# Mutating a minibinder against ribonuclease P protein component 4

The target was archaeal ribonuclease P protein component 4.

Target sequence: MSKRAGRRTQGHEKLARERIERLFTLAEESSKNNNPEESKRLVELARLIGKRYNQRLSKSQRIKICRKCNSFLNSGNSRNRLSPKGWKVVTCLDCGSIIRHRIQKREE

Starting binder sequence: MSSKEKYKKLKRSVKKLAKRSGRKNSSAVSSAIKGLKKAAEKGDDSALDLAEEILKAAEKSPRYLSVYFEDIVIIVQ

The predicted pose of the binder on its target:
């Protein structure tokens, strides 16, 4: 039994990523089923597991949530607009955070 | 609170939630309790504290109890 003084092994890191992905799937499902508090708890848990195993959320995961309040974003709790500068601007209606994304161009 | 005391508290919480949901004899419950015991024997208080947070979430969202028990198994390894 390796004990690397509390360090996580690479096998545990892969498992953590898989659990985070599953929790994001459940958080999305809970959001769609109008269970926003459950969805927030699932997002929060995914982030806590990531912190324990040094697994940062992927870009695709980060764009799906409000990182300030853990809401899984959908049309009912977010506002989307396109800025004059070509950014996608997402406002989390649960906490007021504003998130800006560069728009990805397929031909790049 | 000592790691042994944390383990006993968490074990009771797992059993209570499992009984309320009809999962008392599930493999996920057994694995979670075994993993919590091992974490306490190692003195891994951060794992025990995270497990406590998971169980608090499970009390509020019981339809995902098996998922929460599996997550406890992973964090205590």
């Amino acid at each position: 039994m390796s004990k690397r003084a509390g360090r996580r092994t690479q096998g545990h890191e892969k498992l953590a990523r898989e659990r985070i992905e599953r929790l994001f799937t459940l958080a999305e499902e809970s959001s769609k089923n109008n269970n926003p508090e459950e969805s927030k708890r699932l997002v929060e848990l995914a982030r806590l597991i990531g912190k324990r195993y040094n697994q940062r959320l992927s870009k695709s995961q980060r764009i799906k949530i409000c990182r300030k309040c853990n809401s899984f974003l959908n049309s009912g709790n977010s506002r989307n607009r396109l800025s004059p500068k070509g950014w996608k601007v997402v406002t989390c209606l649960d906490c007021g955070s504003i998130i800006r994304h560069r728009i990805q161009k397929r031909e790049e | 609170m000592s790691s042994k005391e944390k383990y006993k508290k968490l074990k009771r919480s797992v059993k209570k939630l499992a009984k309320r949901s009809g999962r008392k004899n599930s493999s996920a419950v057994s694995s979670a309790i075994k993993g919590l015991k091992k974490a306490a024997e190692k003195g891994d208080d951060s794992a025990l504290d995270l497990a406590e947070e998971i169980l608090k979430a499970a009390e509020k969202s019981p339809r995902y109890l098996s998922v929460y028990f599996e997550d406890i198994v992973i964090i205590v390894q």

All structures and binding outcomes described here were computed, and none was measured.

## Trial 1

With R63L+Q77F, the binder was expected to bind less tightly than the starting design, our initial baseline. Loop residue R63 had formed a salt bridge with target E38, and terminal Q77 had rested against target H12. Leucine cannot keep that bridge, but the variant had no reliable pose to explain the loss.

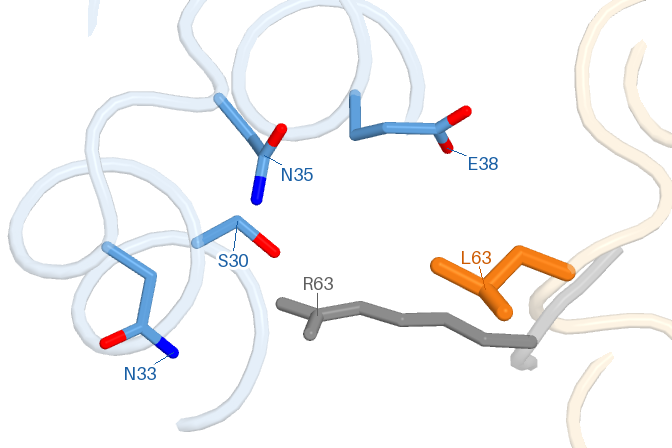
R63L near target S30, N33, N35 and E38, with the old side chain gray, the new one orange and target residues blue. Only one of the repeated predictions is pictured each time, with dashes for its possible hydrogen bonds; a bond that most other predictions lack is treated as absent in the text.

## Trial 2

Predicted binding after R63E+Y68I deteriorated. Y68, on binder helix 4, had lain against target L42 and L45. The new pose was uncertain, though glutamate might have repelled target E38, and isoleucine might have fallen short of the leucines.

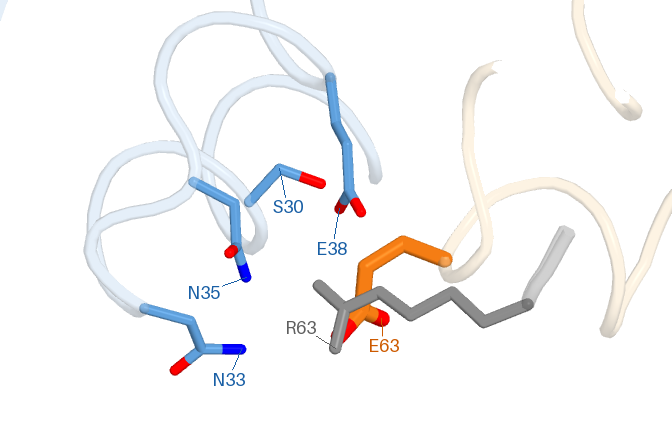
R63E with target S30, N33, N35 and E38.

## Trial 3

K60Y+V67W gave a binder predicted to be looser than the baseline. K60 had leaned on target R41 and V67 on target L26. The large rings may have been hard to accommodate, but the variant could not be placed reliably.

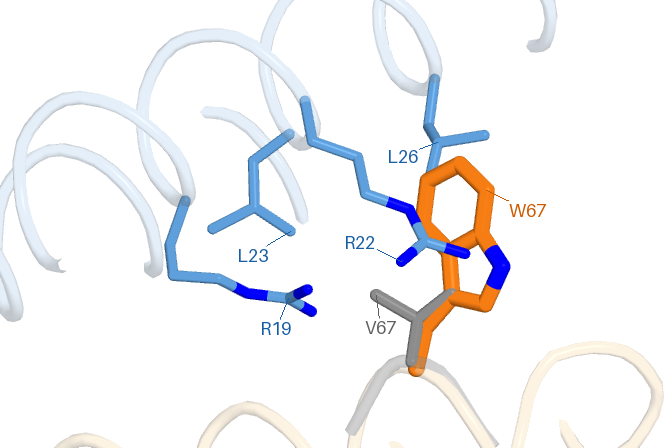
V67W, laid onto the baseline pose, with target R19, R22, L23 and L26.

## Trial 4

K60W+R63S weakened predicted binding. It put a bulky indole at a position facing target R41 and removed the charge that had paired with target E38. Either could have mattered, and no dependable pose emerged.

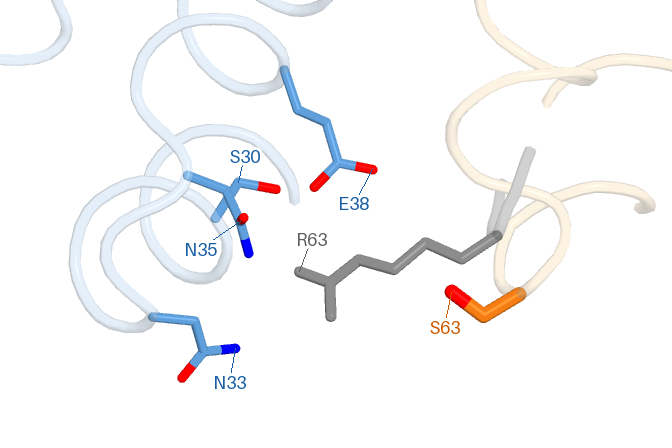
R63S beside target S30, N33, N35 and E38.

## Trial 5

For R63Y+I74V, the calculation gave weaker binding. Tyrosine lacked the charge to pair with target E38, while valine shortened a side chain that had lain along target R19. The resulting contacts were uncertain.

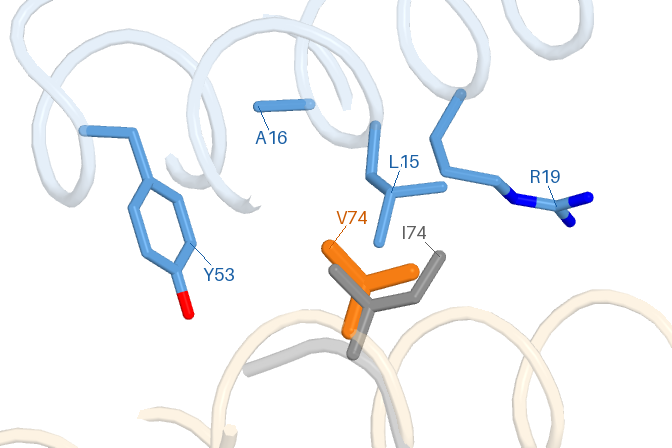
I74V with target L15, A16, R19 and Y53.

## Trial 6

With V67A+I75V, the binder was expected to bind less tightly. These helix 4 residues had touched target L26 and Y53, respectively. Trimming both plausibly reduced hydrophobic burial, although there was no trustworthy pose to confirm it.

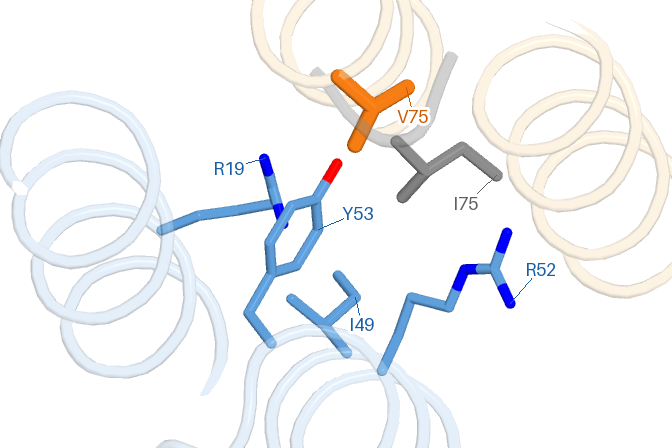
I75V with target R19, I49, R52 and Y53.

## Trial 7

Modelled binding after K60R+I74S deteriorated, and the pose was unresolved. Arginine kept the positive charge at a position facing target R41, whereas serine gave up the nonpolar bulk that had met target R19. Their effects could not be separated.

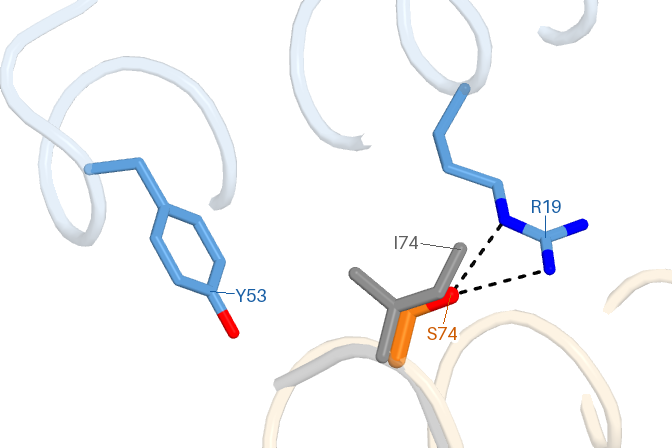
I74S beside target R19 and Y53.

## Trial 8

S46G+Y64W produced a looser predicted binder, so the starting design remained the baseline. S46 had hydrogen-bonded to target R52, and Y64 had nestled among target L26, E38 and L42 while bonding to S30. Losing both hydroxyls may have hurt, but the new arrangement was uncertain.

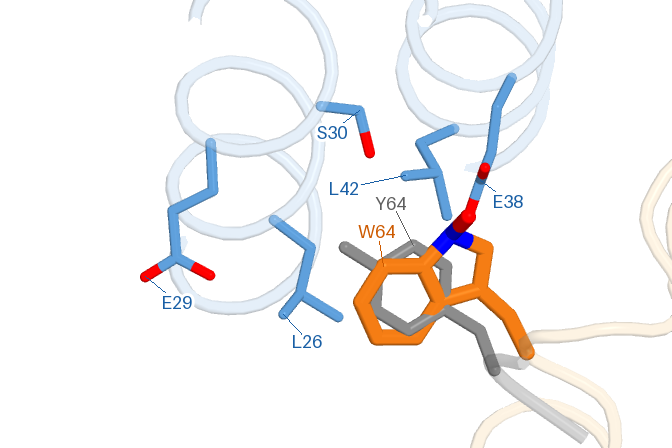
Y64W with target L26, E29, S30, E38 and L42.

## Trial 9

K42R+A57L greatly strengthened predicted binding, and both mutations entered the baseline. On binder helix 3, A57 had only grazed target R41, whereas leucine reached R41, E44 and L45. Binder position 42, on helix 2, went from having no persistent contact to sitting near the like charge of target R52. That makes leucine filling unused space the likelier explanation, though it was never tested alone.

Elsewhere, binder S61 and Y68 gained hydrogen bonds to target E38, while binder R63 lost its salt bridge there.

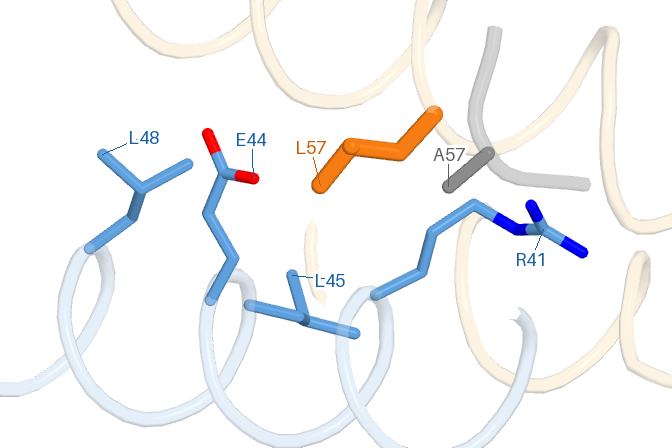
A57L with target R41, E44, L45 and L48.

## Trial 10

For R63Q+Y68I, computed binding was far weaker, with no reliable pose. In the new baseline, R63 only brushed target N35, whereas Y68 hydrogen-bonded to target E38 and covered L45. Losing the tyrosine therefore looked the more costly change, consistent with trial 2.

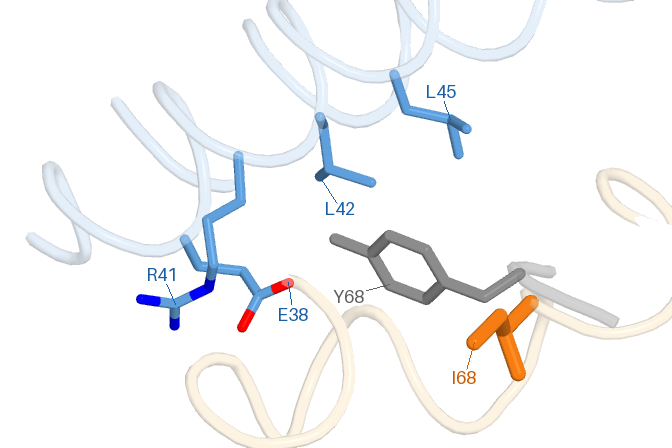
Y68I, laid onto the baseline pose, with target E38, R41, L42 and L45.

## Trial 11

With E70K+Q77F, the binder was expected to bind far less tightly. E70 had formed a salt bridge with target R19, and Q77 had hydrogen bonds to target H12 and, through backbone, R52. Neither replacement held a lasting contact. Lysine probably suited this arginine-rich surface poorly, and phenylalanine lacked glutamine's polar tip.

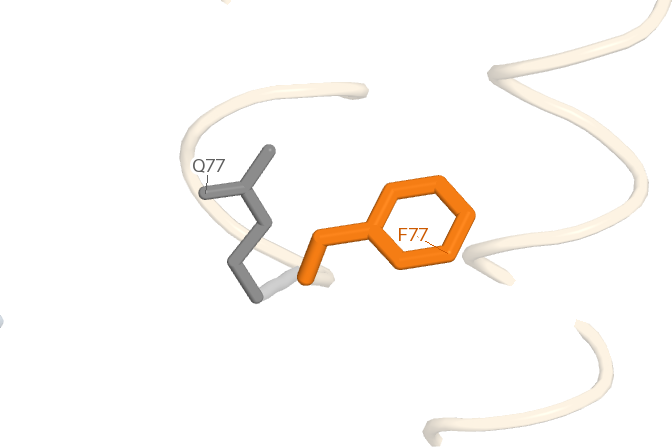
Q77F, with the old binder laid onto the new pose and no target residue close enough to draw.

## Trial 12

Predicted binding after I74F+V76L improved, and this pair was carried into the baseline. I74 had touched target L15 and R19; phenylalanine kept both and spread onto A16 and Y53, preserving the backbone hydrogen bond with Y53. V76 had skimmed target R52 and Y53, and L76 made no persistent contact, so the broader ring probably accounted for the gain. Nearby, binder D71 gained a salt bridge to target R22, while binder E70 lost its bridge to R19.

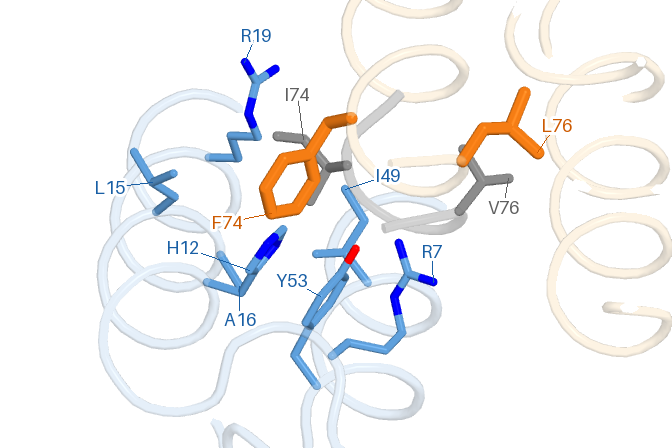
I74F+V76L with target H12, L15, A16, R19, I49 and Y53.

## Trial 13

S61A+L76V gave a binder predicted to be about as tight as the baseline, and was not kept. Alanine replaced serine's hydrogen bonds to target E38 and R41 with simple packing, and position 76 stayed disengaged. Those bonds seemed dispensable, perhaps offset by new contacts between binder R63 and target E38.

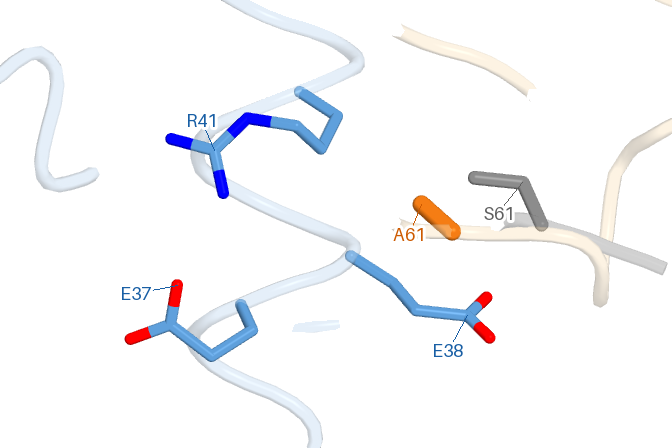
S61A beside target E37, E38 and R41.

## Trial 14

L57M+D71S left predicted binding essentially unchanged, and the baseline stood. Methionine kept leucine's contacts with target E44 and L45 and exchanged R41 for L48. Serine still touched target L45 but lost aspartate's contact with I49 and its salt bridges to R19 and R22. Either those bridges contributed little overall or methionine compensated.

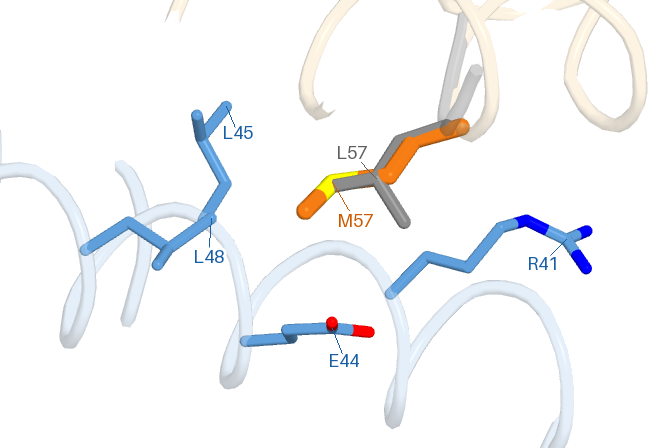
L57M with target R41, E44, L45 and L48.

## Trial 15

For A47S+L50Y, computed binding was about the same, and neither mutation was retained. Tyrosine lay against target L48 and R52, as leucine had. Serine turned a marginal contact with target R52 into a hydrogen bond, but binder D44 lost its salt bridge to that arginine, possibly an even trade.

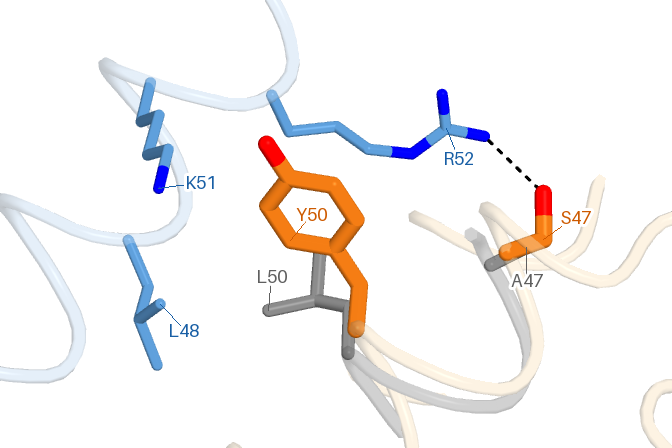
A47S+L50Y with target L48, K51 and R52.

## Trial 16

With L57R+F74V, the binder was expected to bind far less tightly. Arginine gained a salt bridge to target E44 and a hydrogen bond to the backbone of R41, but left L45. Valine kept target L15 and R19 while losing A16 and Y53. The new polar bonds apparently could not repay the nonpolar contact lost at both sites.

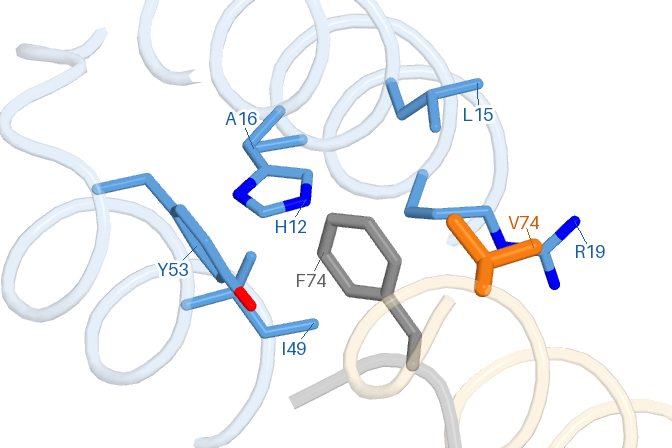
F74V with target H12, L15, A16, R19, I49 and Y53.

## Trial 17

Modelled binding after L57H+K60N deteriorated, so the baseline was retained. Histidine hydrogen-bonded to target E44 but gave up L45. Asparagine still touched target R41, without the backbone hydrogen bond seen with K60. As in trial 16, a polar residue at binder position 57 seemed a poor substitute for leucine, though again it was not the only change.

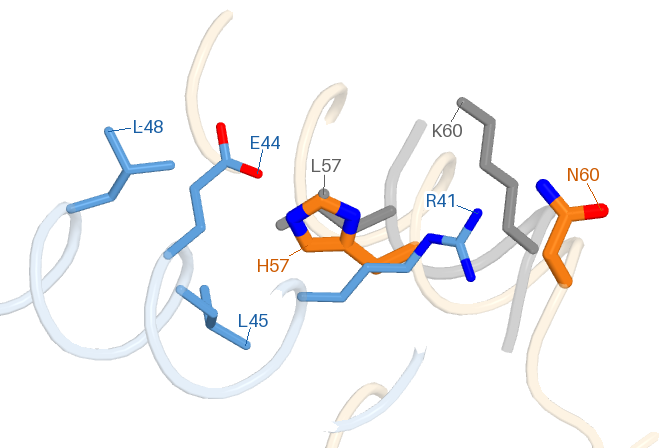
L57H+K60N with target R41, E44, L45 and L48.

## The final design and what the target wants

The best design carried K42R+A57L+I74F+V76L. It was predicted to bind far better than the start, with a confidently modelled interface.

Final binder sequence: MSSKEKYKKLKRSVKKLAKRSGRKNSSAVSSAIKGLKKAAERGDDSALDLAEEILKLAEKSPRYLSVYFEDIVFILQ

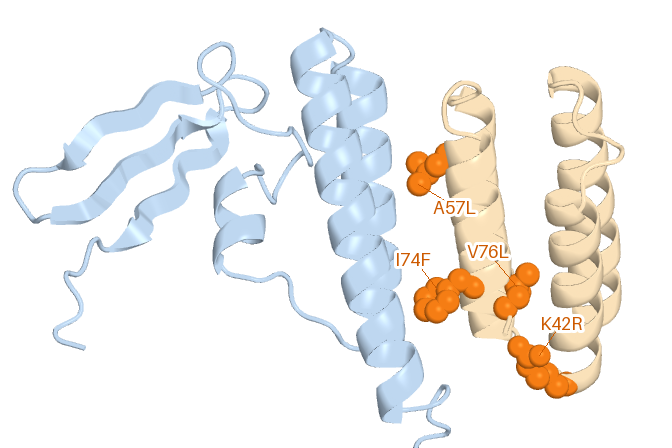
The final complex, with the target pale blue, the binder pale orange and side chains that differ from the start as orange spheres.

The predictions favored nonpolar coverage of the target's helices by binder helices 3 and 4. Because mutations came in pairs, individual preferences remained inferences. The clearest were leucine, or perhaps methionine, at binder position 57 to reach target L45, and phenylalanine at 74 to span target L15, A16, R19 and Y53. Binder L50, I54, V67 and I75 extended this surface, while Y64 and Y68 combined ring contacts with hydrogen bonds to target S30 and E38.

Around that core, the favored design set acidic D44, E70 and D71 against target R52, R22 and R19, although serine at 71 was tolerated alongside L57M. Binder positions 47, 50, 61 and 76 also accepted the substitutions tried.

The predictions disfavored variants with polar residues at binder position 57, small ones at 74, lysine at 70, phenylalanine at 77 or a replacement for either interface tyrosine. Every pair that altered 60, 63 or 67 also fared worse. Overall, they favored keeping the hydrophobic patches covered over exchanging that coverage for an extra polar bond.